Researcher: The target is a bacterial peptide-methionine (S)-S-oxide reductase: MAKVGFGGGCHWCTEGVFQALRGVTQVDQGFLQSMAPADTWAEGVIVTFDPTVIGLTTLSEVHLRTHSATRARSLQSKYRSAIYIFEESQRHEAEQAVARLGEESSETVHTLVLSFAGFKASDARYQNYYRTDPSRPFCQRYIDPKLAYIRQHYSAFALPR

The starting design is an 89-residue minibinder: QSADEIFEKFKEIFKEYAKKYKIDEEEAVSFFRTFIEEHADDLSDEALDEFIELFLSLAKELGISKEDLKEIKKDLKELKKEIKEALKQ

Backbone model:
Amino acid sequence: MAKVGFGGGCHWCTEGVFQALRGVTQVDQGFLQSMAPADTWAEGVIVTFDPTVIGLTTLSEVHLRTHSATRARSLQSKYRSAIYIFEESQRHEAEQAVARLGEESSETVHTLVLSFAGFKASDARYQNYYRTDPSRPFCQRYIDPKLAYIRQHYSAFALPR
Amino acid sequence: QSADEIFEKFKEIFKEYAKKYKIDEEEAVSFFRTFIEEHADDLSDEALDEFIELFLSLAKELGISKEDLKEIKKDLKELKKEIKEALKQ
């Protein structure tokens, strides 16, 4: 099992996205930090995954294509767009995913590749936000379209709903 | 004004609405935050009206009274005016 962190946008959306992928075995919803100067707490998730089933490139692409990766944000934003690596061996692959999206979109991708430095969990009542009640207006408006995108473009990894 | 500035300027008003109508505060704020993030480049009348209807849908699903839904709609329409005015500056 390997780990990687993702931030950018609401962590309820990010949780729902990664919980829908085959090979993801755990999603921890909360707040992430890197080393200074990116040591402020920002919304995100830690994804635990089986790299023989789903790879870091695919996870990174899914994240980049399911949040506003081309919006500039301050480094200290609560919505910092980032891929948080747990091992330096992950850095090149994450950076390549960011570079490829920039090339394909012809826009600047502002998602950072940062070292993981800390995590704190969200309040327990917000864990598994989508799975607890997918009929909520938030889930239908902001999460369901991302899951439809996964079923269309990442069908090999899309879990049944 | 940037999307982050609009969110920060008006998020406390959303927390107050949530408290007034017994809507979960974090859920209300996350609705507003996600709306601002989705529409950061164009906070149009149409986008703001869509948000108003989505927030009313949340309140209705939570069992909020018809009388309170009318009051929330009035509050949100006033908030829409204030957001549009802030965007002009």

How does it sit?

Modeller: Mostly on its second helix. Binder E26, E27 and S30 surround target W12, binder F31 and T34 cover target P137, F138 and Y142, and binder E37 pairs with target R71 and R73. From helix 3, E50 and L54 meet target R141. All structures and outcomes here are computed, not measured.

Researcher: True or false: the first trial, E38→K + L58→I, changes binding very little.

Modeller: False; predicted binding deteriorates sharply. Binder E38 originally rests on target Y142, and L58 grazes target P137. The variant has no reliable pose. Reversing a charge near the target's arginines may be responsible, but neither replacement is isolated.

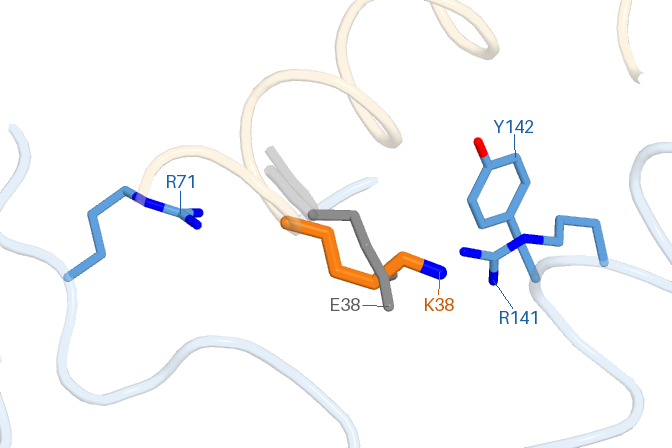
E38→K overlaid on the parent's pose, with the old side chain gray, the new orange, and target R71, R141 and Y142 blue. Here and below, any dashes link polar atoms that lie close in one sampled model; the description keeps to bonds found in a majority of the models.

Researcher: Is it correct that E37→Y + S57→T outperforms the parent, our best design so far?

Modeller: Incorrect; they are predicted to be on par. Binder Y37 loses both salt bridges but keeps a backbone hydrogen bond to target R71, adding contacts with target S77 and Y79. Binder D41 now pairs with that arginine, perhaps compensating.

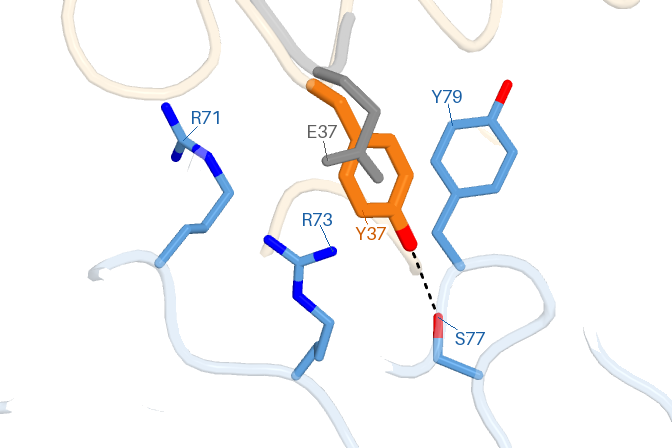
E37→Y beside target R71, R73, S77 and Y79.

Researcher: Is F7→Q + E26→Q + T34→P + E37→D worth pursuing?

Modeller: No, modelled binding is far worse, with no dependable placement. Proline lacks the amide hydrogen a helix needs, so it may distort helix 2 where T34 meets target F138 and Y142. The other replacements could contribute.

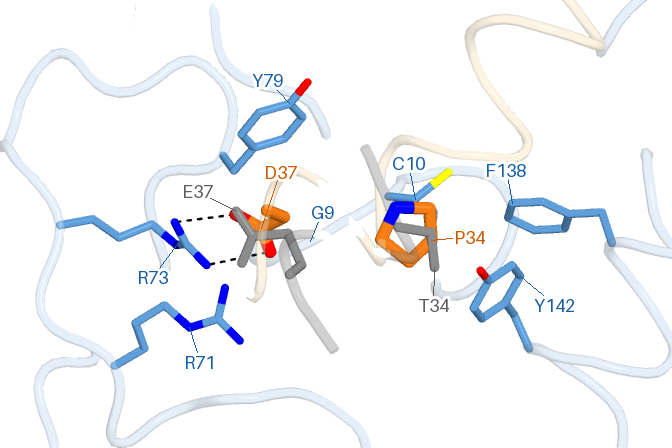
E37→D + T34→P with target R71, R73, Y79, F138 and Y142.

Researcher: Could you say whether T34→D + E37→R + S57→N + L58→I is favourable?

Modeller: Unfavourable, by prediction. The binder changes pose: D34 pairs with target K78, and R37 lies against target Y126. Plausibly, aspartate suits the aromatic patch poorly, while arginine is repelled by target R71 and R73.

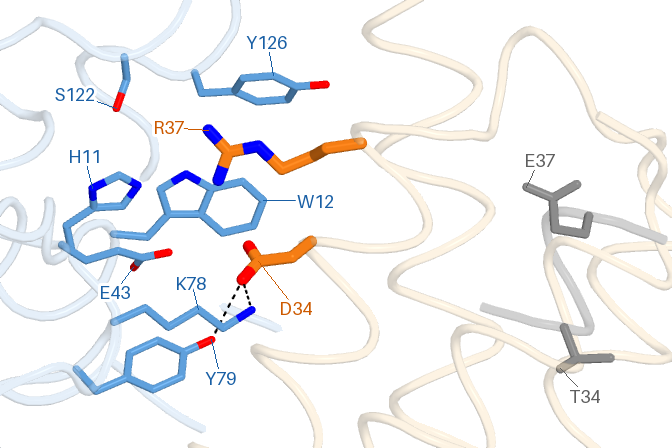
E37→R + T34→D near target K78, Y79 and Y126, with the parent overlaid on the variant's pose.

Researcher: Is my colleague's guess true, that F35→K + E38→Y binds more poorly than the parent?

Modeller: Yes, much more poorly in the prediction. In the parent, F35 brushes target Y142 and E38 leans on it. Losing a hydrophobic side chain and an acid could both matter, but the variant's pose is too uncertain to tell.

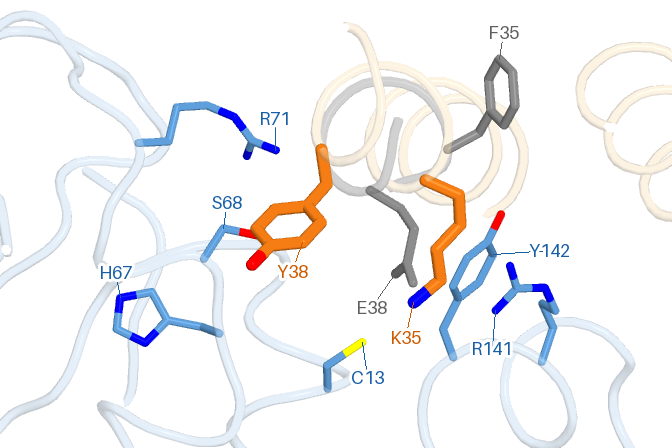
E38→Y + F35→K overlaid on the parent's pose, near target R71, R141 and Y142.

Researcher: What would you expect from R33→H + E38→L + E50→W + E61→D?

Modeller: I would expect much weaker binding. Binder H33 loses the salt bridge to target E43, and binder W50 the one to target R141. Both still touch the target, suggesting that packing does not make up for those charge pairs.

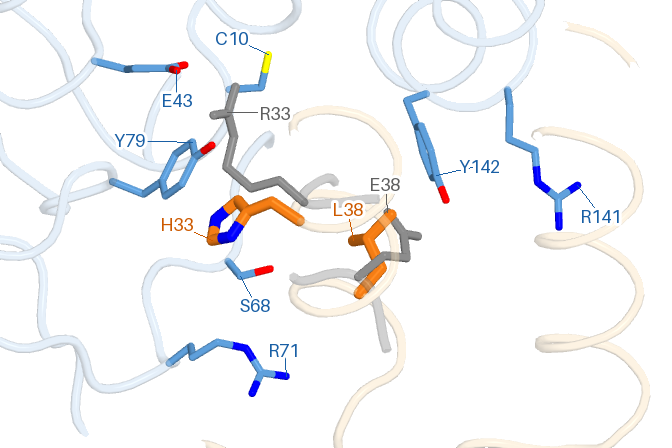
R33→H + E38→L with target E43, Y79, R141 and Y142.

Researcher: True or false: F35→R + E50→M makes little difference.

Modeller: False; computed binding falls steeply, and no clear pose emerges. The binder loses its acidic partner for target R141 and gains a positive charge nearby, probably a poor match for this basic surface.

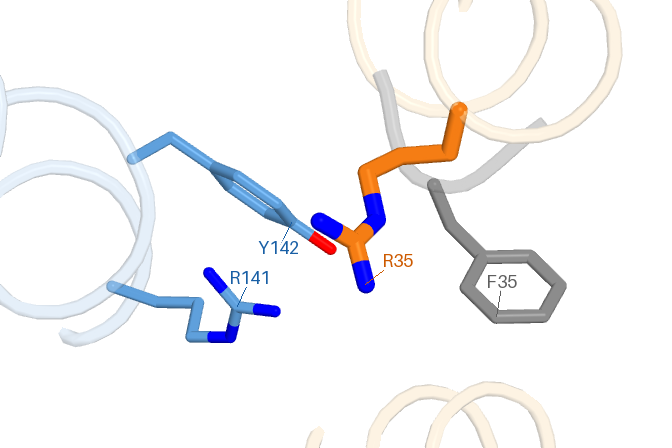
F35→R overlaid on the parent's pose, beside target R141 and Y142.

Researcher: Is it correct that E26→W + E38→I beats the parent?

Modeller: Incorrect; it is predicted to do far worse and cannot be placed reliably. The parent's glutamates lie against target W12, Y126 and Y142. Aromatic neighbours apparently do not guarantee that hydrophobic replacements will fit.

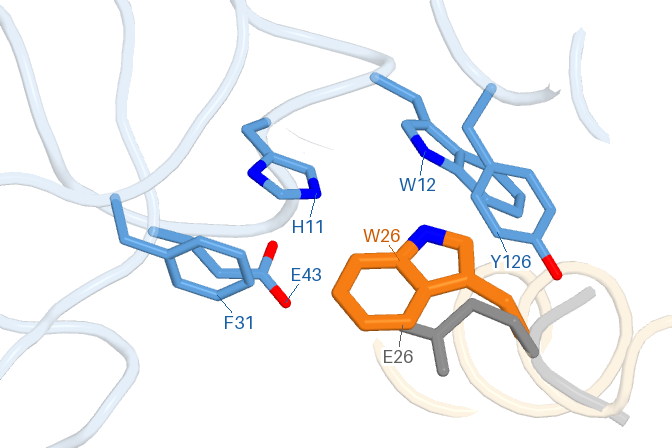
E26→W overlaid on the parent's pose, near target W12, E43 and Y126.

Researcher: Is E37→D + L54→A + S57→D + L62→E worth pursuing?

Modeller: Yes, it is predicted to bind better and becomes the parent. Binder D37 keeps the salt bridge to target R73 and backbone bond to R71, while binder D57 settles against target P137. Binder E27 and E38 gain salt bridges to target R136 and K146, respectively. Extra negative charge may suit this surface, though no single replacement can take credit.

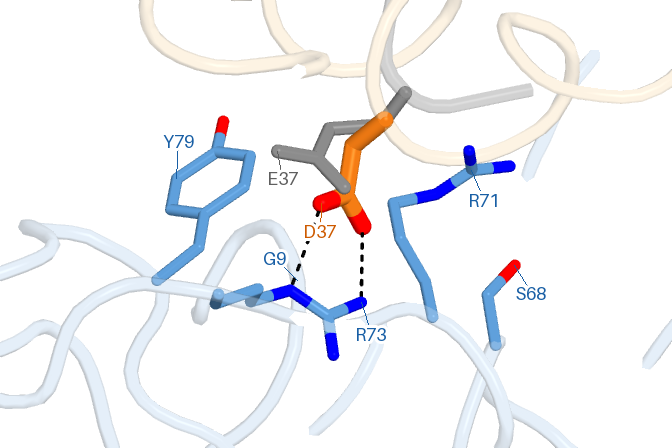
E37→D beside target R71, R73 and Y79.

Researcher: Is T34→D + E38→D a favourable change?

Modeller: No, strongly unfavourable in the model. The pose shifts, with binder D34 leaving target F138 and Y142 for K78, and binder D38 moving to target R125 and Y126. Both trials containing D34 rearrange, which suggests the aromatic patch tolerates that charge poorly.

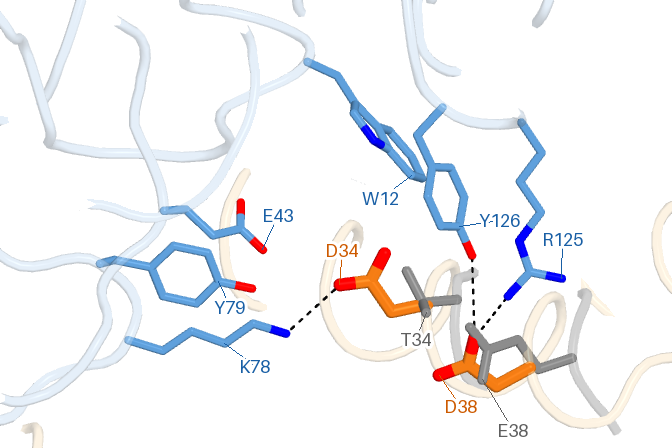
T34→D + E38→D near target K78, R125 and Y126, with the parent overlaid on the variant's pose.

Researcher: Does E38→D + H39→D bind more poorly, as my colleague guesses?

Modeller: No, predicted binding is stronger, and both replacements carry forward. Binder D38 retains the contacts with target Y142 and K146. Where binder H39 only skims target R141, D39 forms a salt bridge to it and a hydrogen bond to target Y142, a likely source of the gain. This also points to D34 as the previous trial's problem.

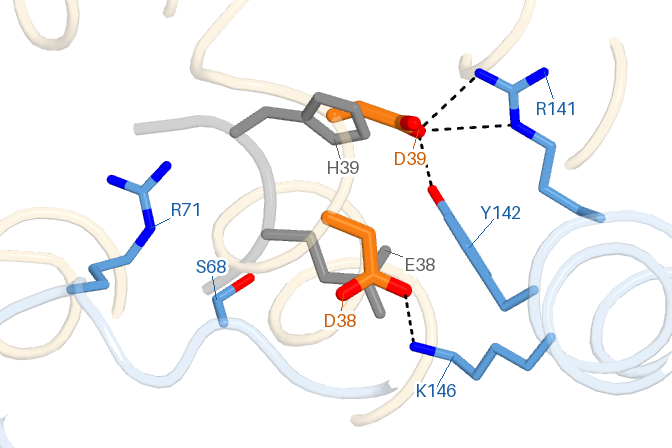
E38→D + H39→D with target R141, Y142 and K146.

Researcher: What should L58→F + K77→E do to binding, if anything?

Modeller: Probably nothing; the prediction is about level, so the parent stays. Binder F58 meets target P137 more fully than leucine does, but binder D4 loses hydrogen bonds to target S74 and S77. Binder position 77 makes no lasting contact either way.

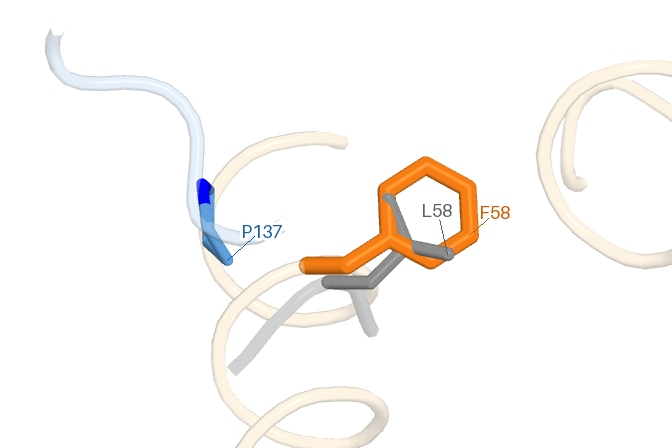
L58→F beside target P137.

Researcher: True or false: D42→N + L58→F changes binding very little.

Modeller: False; modelled binding improves, making this the parent. Binder F58 again rests on target P137, a pairing of rings that is often favourable, while binder N42 has no stable target contact. The interface does not explain the difference from the previous trial: D42→N may help, or K77→E may mask a benefit.

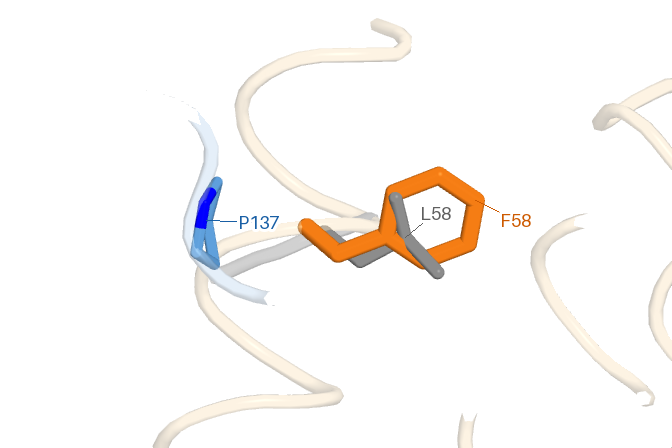
L58→F with target P137.

Researcher: Is it correct that Q1→P + E71→K outperforms the parent?

Modeller: Incorrect; it is predicted to underperform by a wide margin. Neither position steadily touches the target before or after, so the contacts offer no explanation.

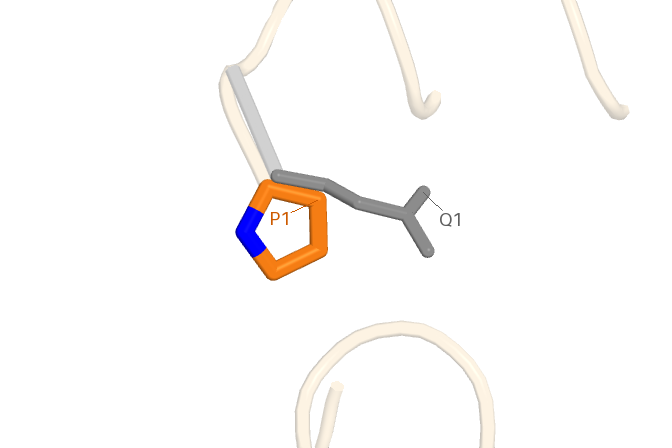
Q1→P, with no target residue close enough to draw.

Researcher: Is F31→W + A54→F worth pursuing?

Modeller: No, computed binding is far worse. Binder W31 gains a hydrogen bond to target Y129 but leaves P137 and Y142, while binder position 54 switches from target R141 to P137 and F138. Binder D38 and D39 lose their bonds to target K146 and Y142. The larger rings may crowd the interface.

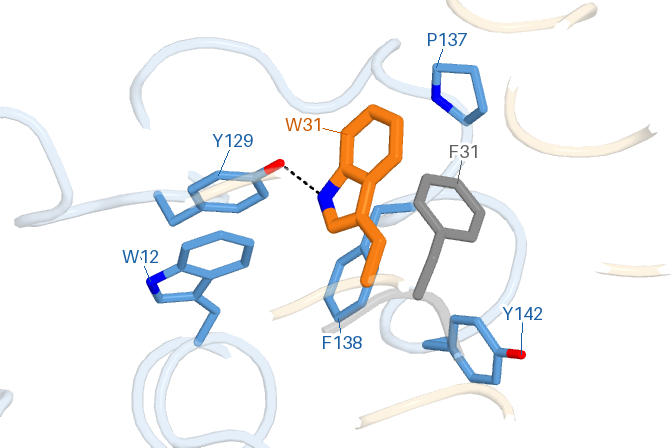
F31→W among target W12, Y129, P137, F138 and Y142.

Researcher: Would D4→W + F35→Y be favourable?

Modeller: It is predicted to be highly unfavourable. The binder sits differently: position 4 moves from the edge of target A72 and R73 to P137, and position 35 loses its light touch on target Y142. Tryptophan may encourage a competing pose, though every trial replacing binder F35 fares badly.

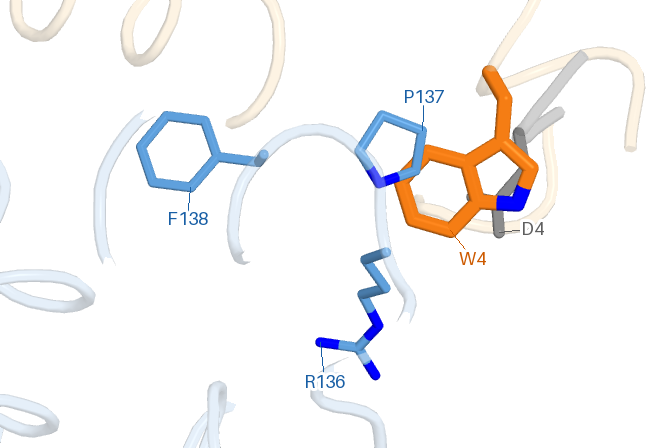
D4→W near target R136, P137 and F138, with the parent overlaid on the variant's pose.

Researcher: My colleague guesses that D4→Q + F7→M + A54→F + F58→Q binds more poorly. Is that true?

Modeller: Yes, predicted binding is far poorer, without a trustworthy pose. Binder position 58 gives up the ring facing target P137, and F54 again adds bulk near target R141. Either could hurt, as could the helix 1 replacements.

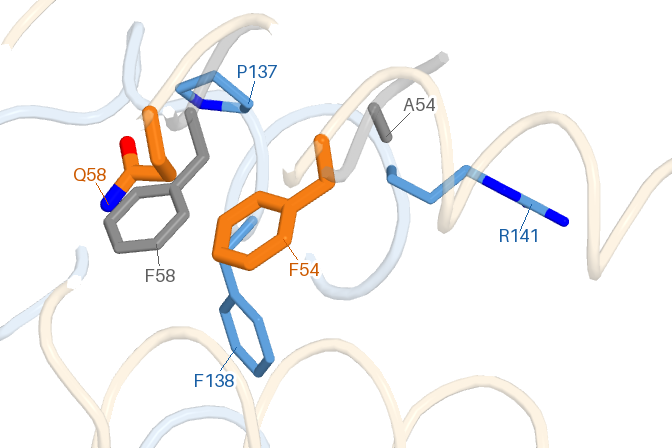
A54→F + F58→Q overlaid on the parent's pose, near target P137, F138 and R141.

Researcher: What would you expect E26→R + E27→Y + S30→T + F58→E to do?

Modeller: Weaken binding greatly, according to the prediction. The first three still contact target W12, and binder E58 pairs with target R136. However, binder positions 27 and 39 lose hydrogen bonds to target Y129 and Y142, and binder D41 its salt bridge to target R71. Those losses may outweigh the gains.

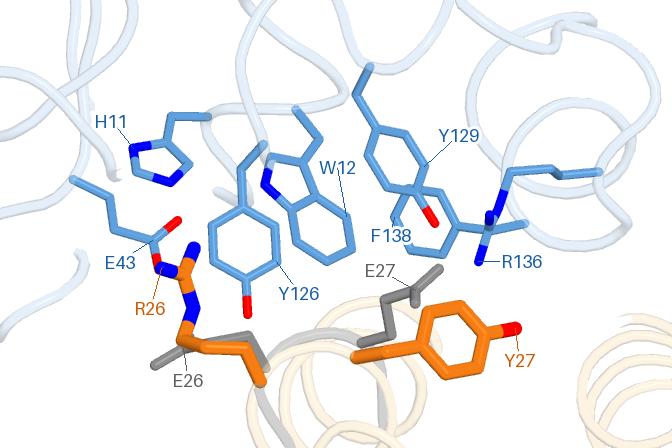
E27→Y + E26→R with target H11, W12, Y126, Y129 and F138.

Researcher: Which design is best overall?

Modeller: The one carrying E37→D + E38→D + H39→D + D42→N + L54→A + S57→D + L58→F + L62→E. It has a confidently modelled interface and is predicted to bind far better than the start: QSADEIFEKFKEIFKEYAKKYKIDEEEAVSFFRTFIDDDADNLSDEALDEFIEAFLDFAKEEGISKEDLKEIKKDLKELKKEIKEALKQ

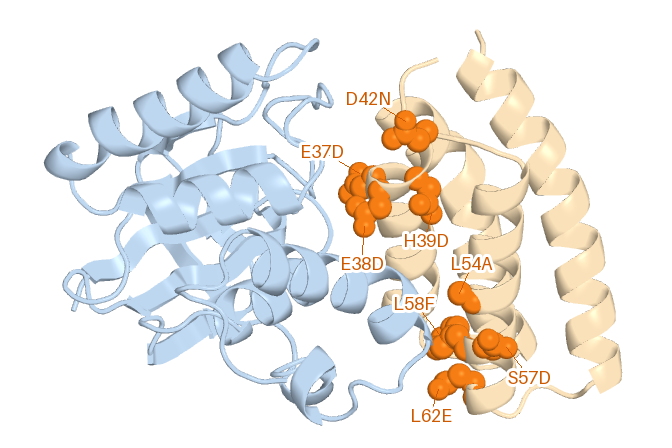
The final complex, with the target pale blue, the binder pale orange and side chains differing from the start as orange spheres.

Researcher: What does this target want from a binder?

Modeller: The predictions favour acids facing its basic residues: binder D37 to target R73, and likewise D38 to K146, D39 and E50 to R141, and D41 to R71. They favour uncharged packing from binder F31 and T34 over target F138 and Y142, with binder E26, E27 and S30 retained around target W12. On helix 3, small A54 fits beside target R141, and aromatic F58 against target P137.

Because replacements come in groups, individual preferences remain inferences. Still, the predictions argue against proline or aspartate at binder position 34, positive charge at 35, 37 or 38, larger rings at 31 and 54, and trading interface acids for hydrophobic side chains.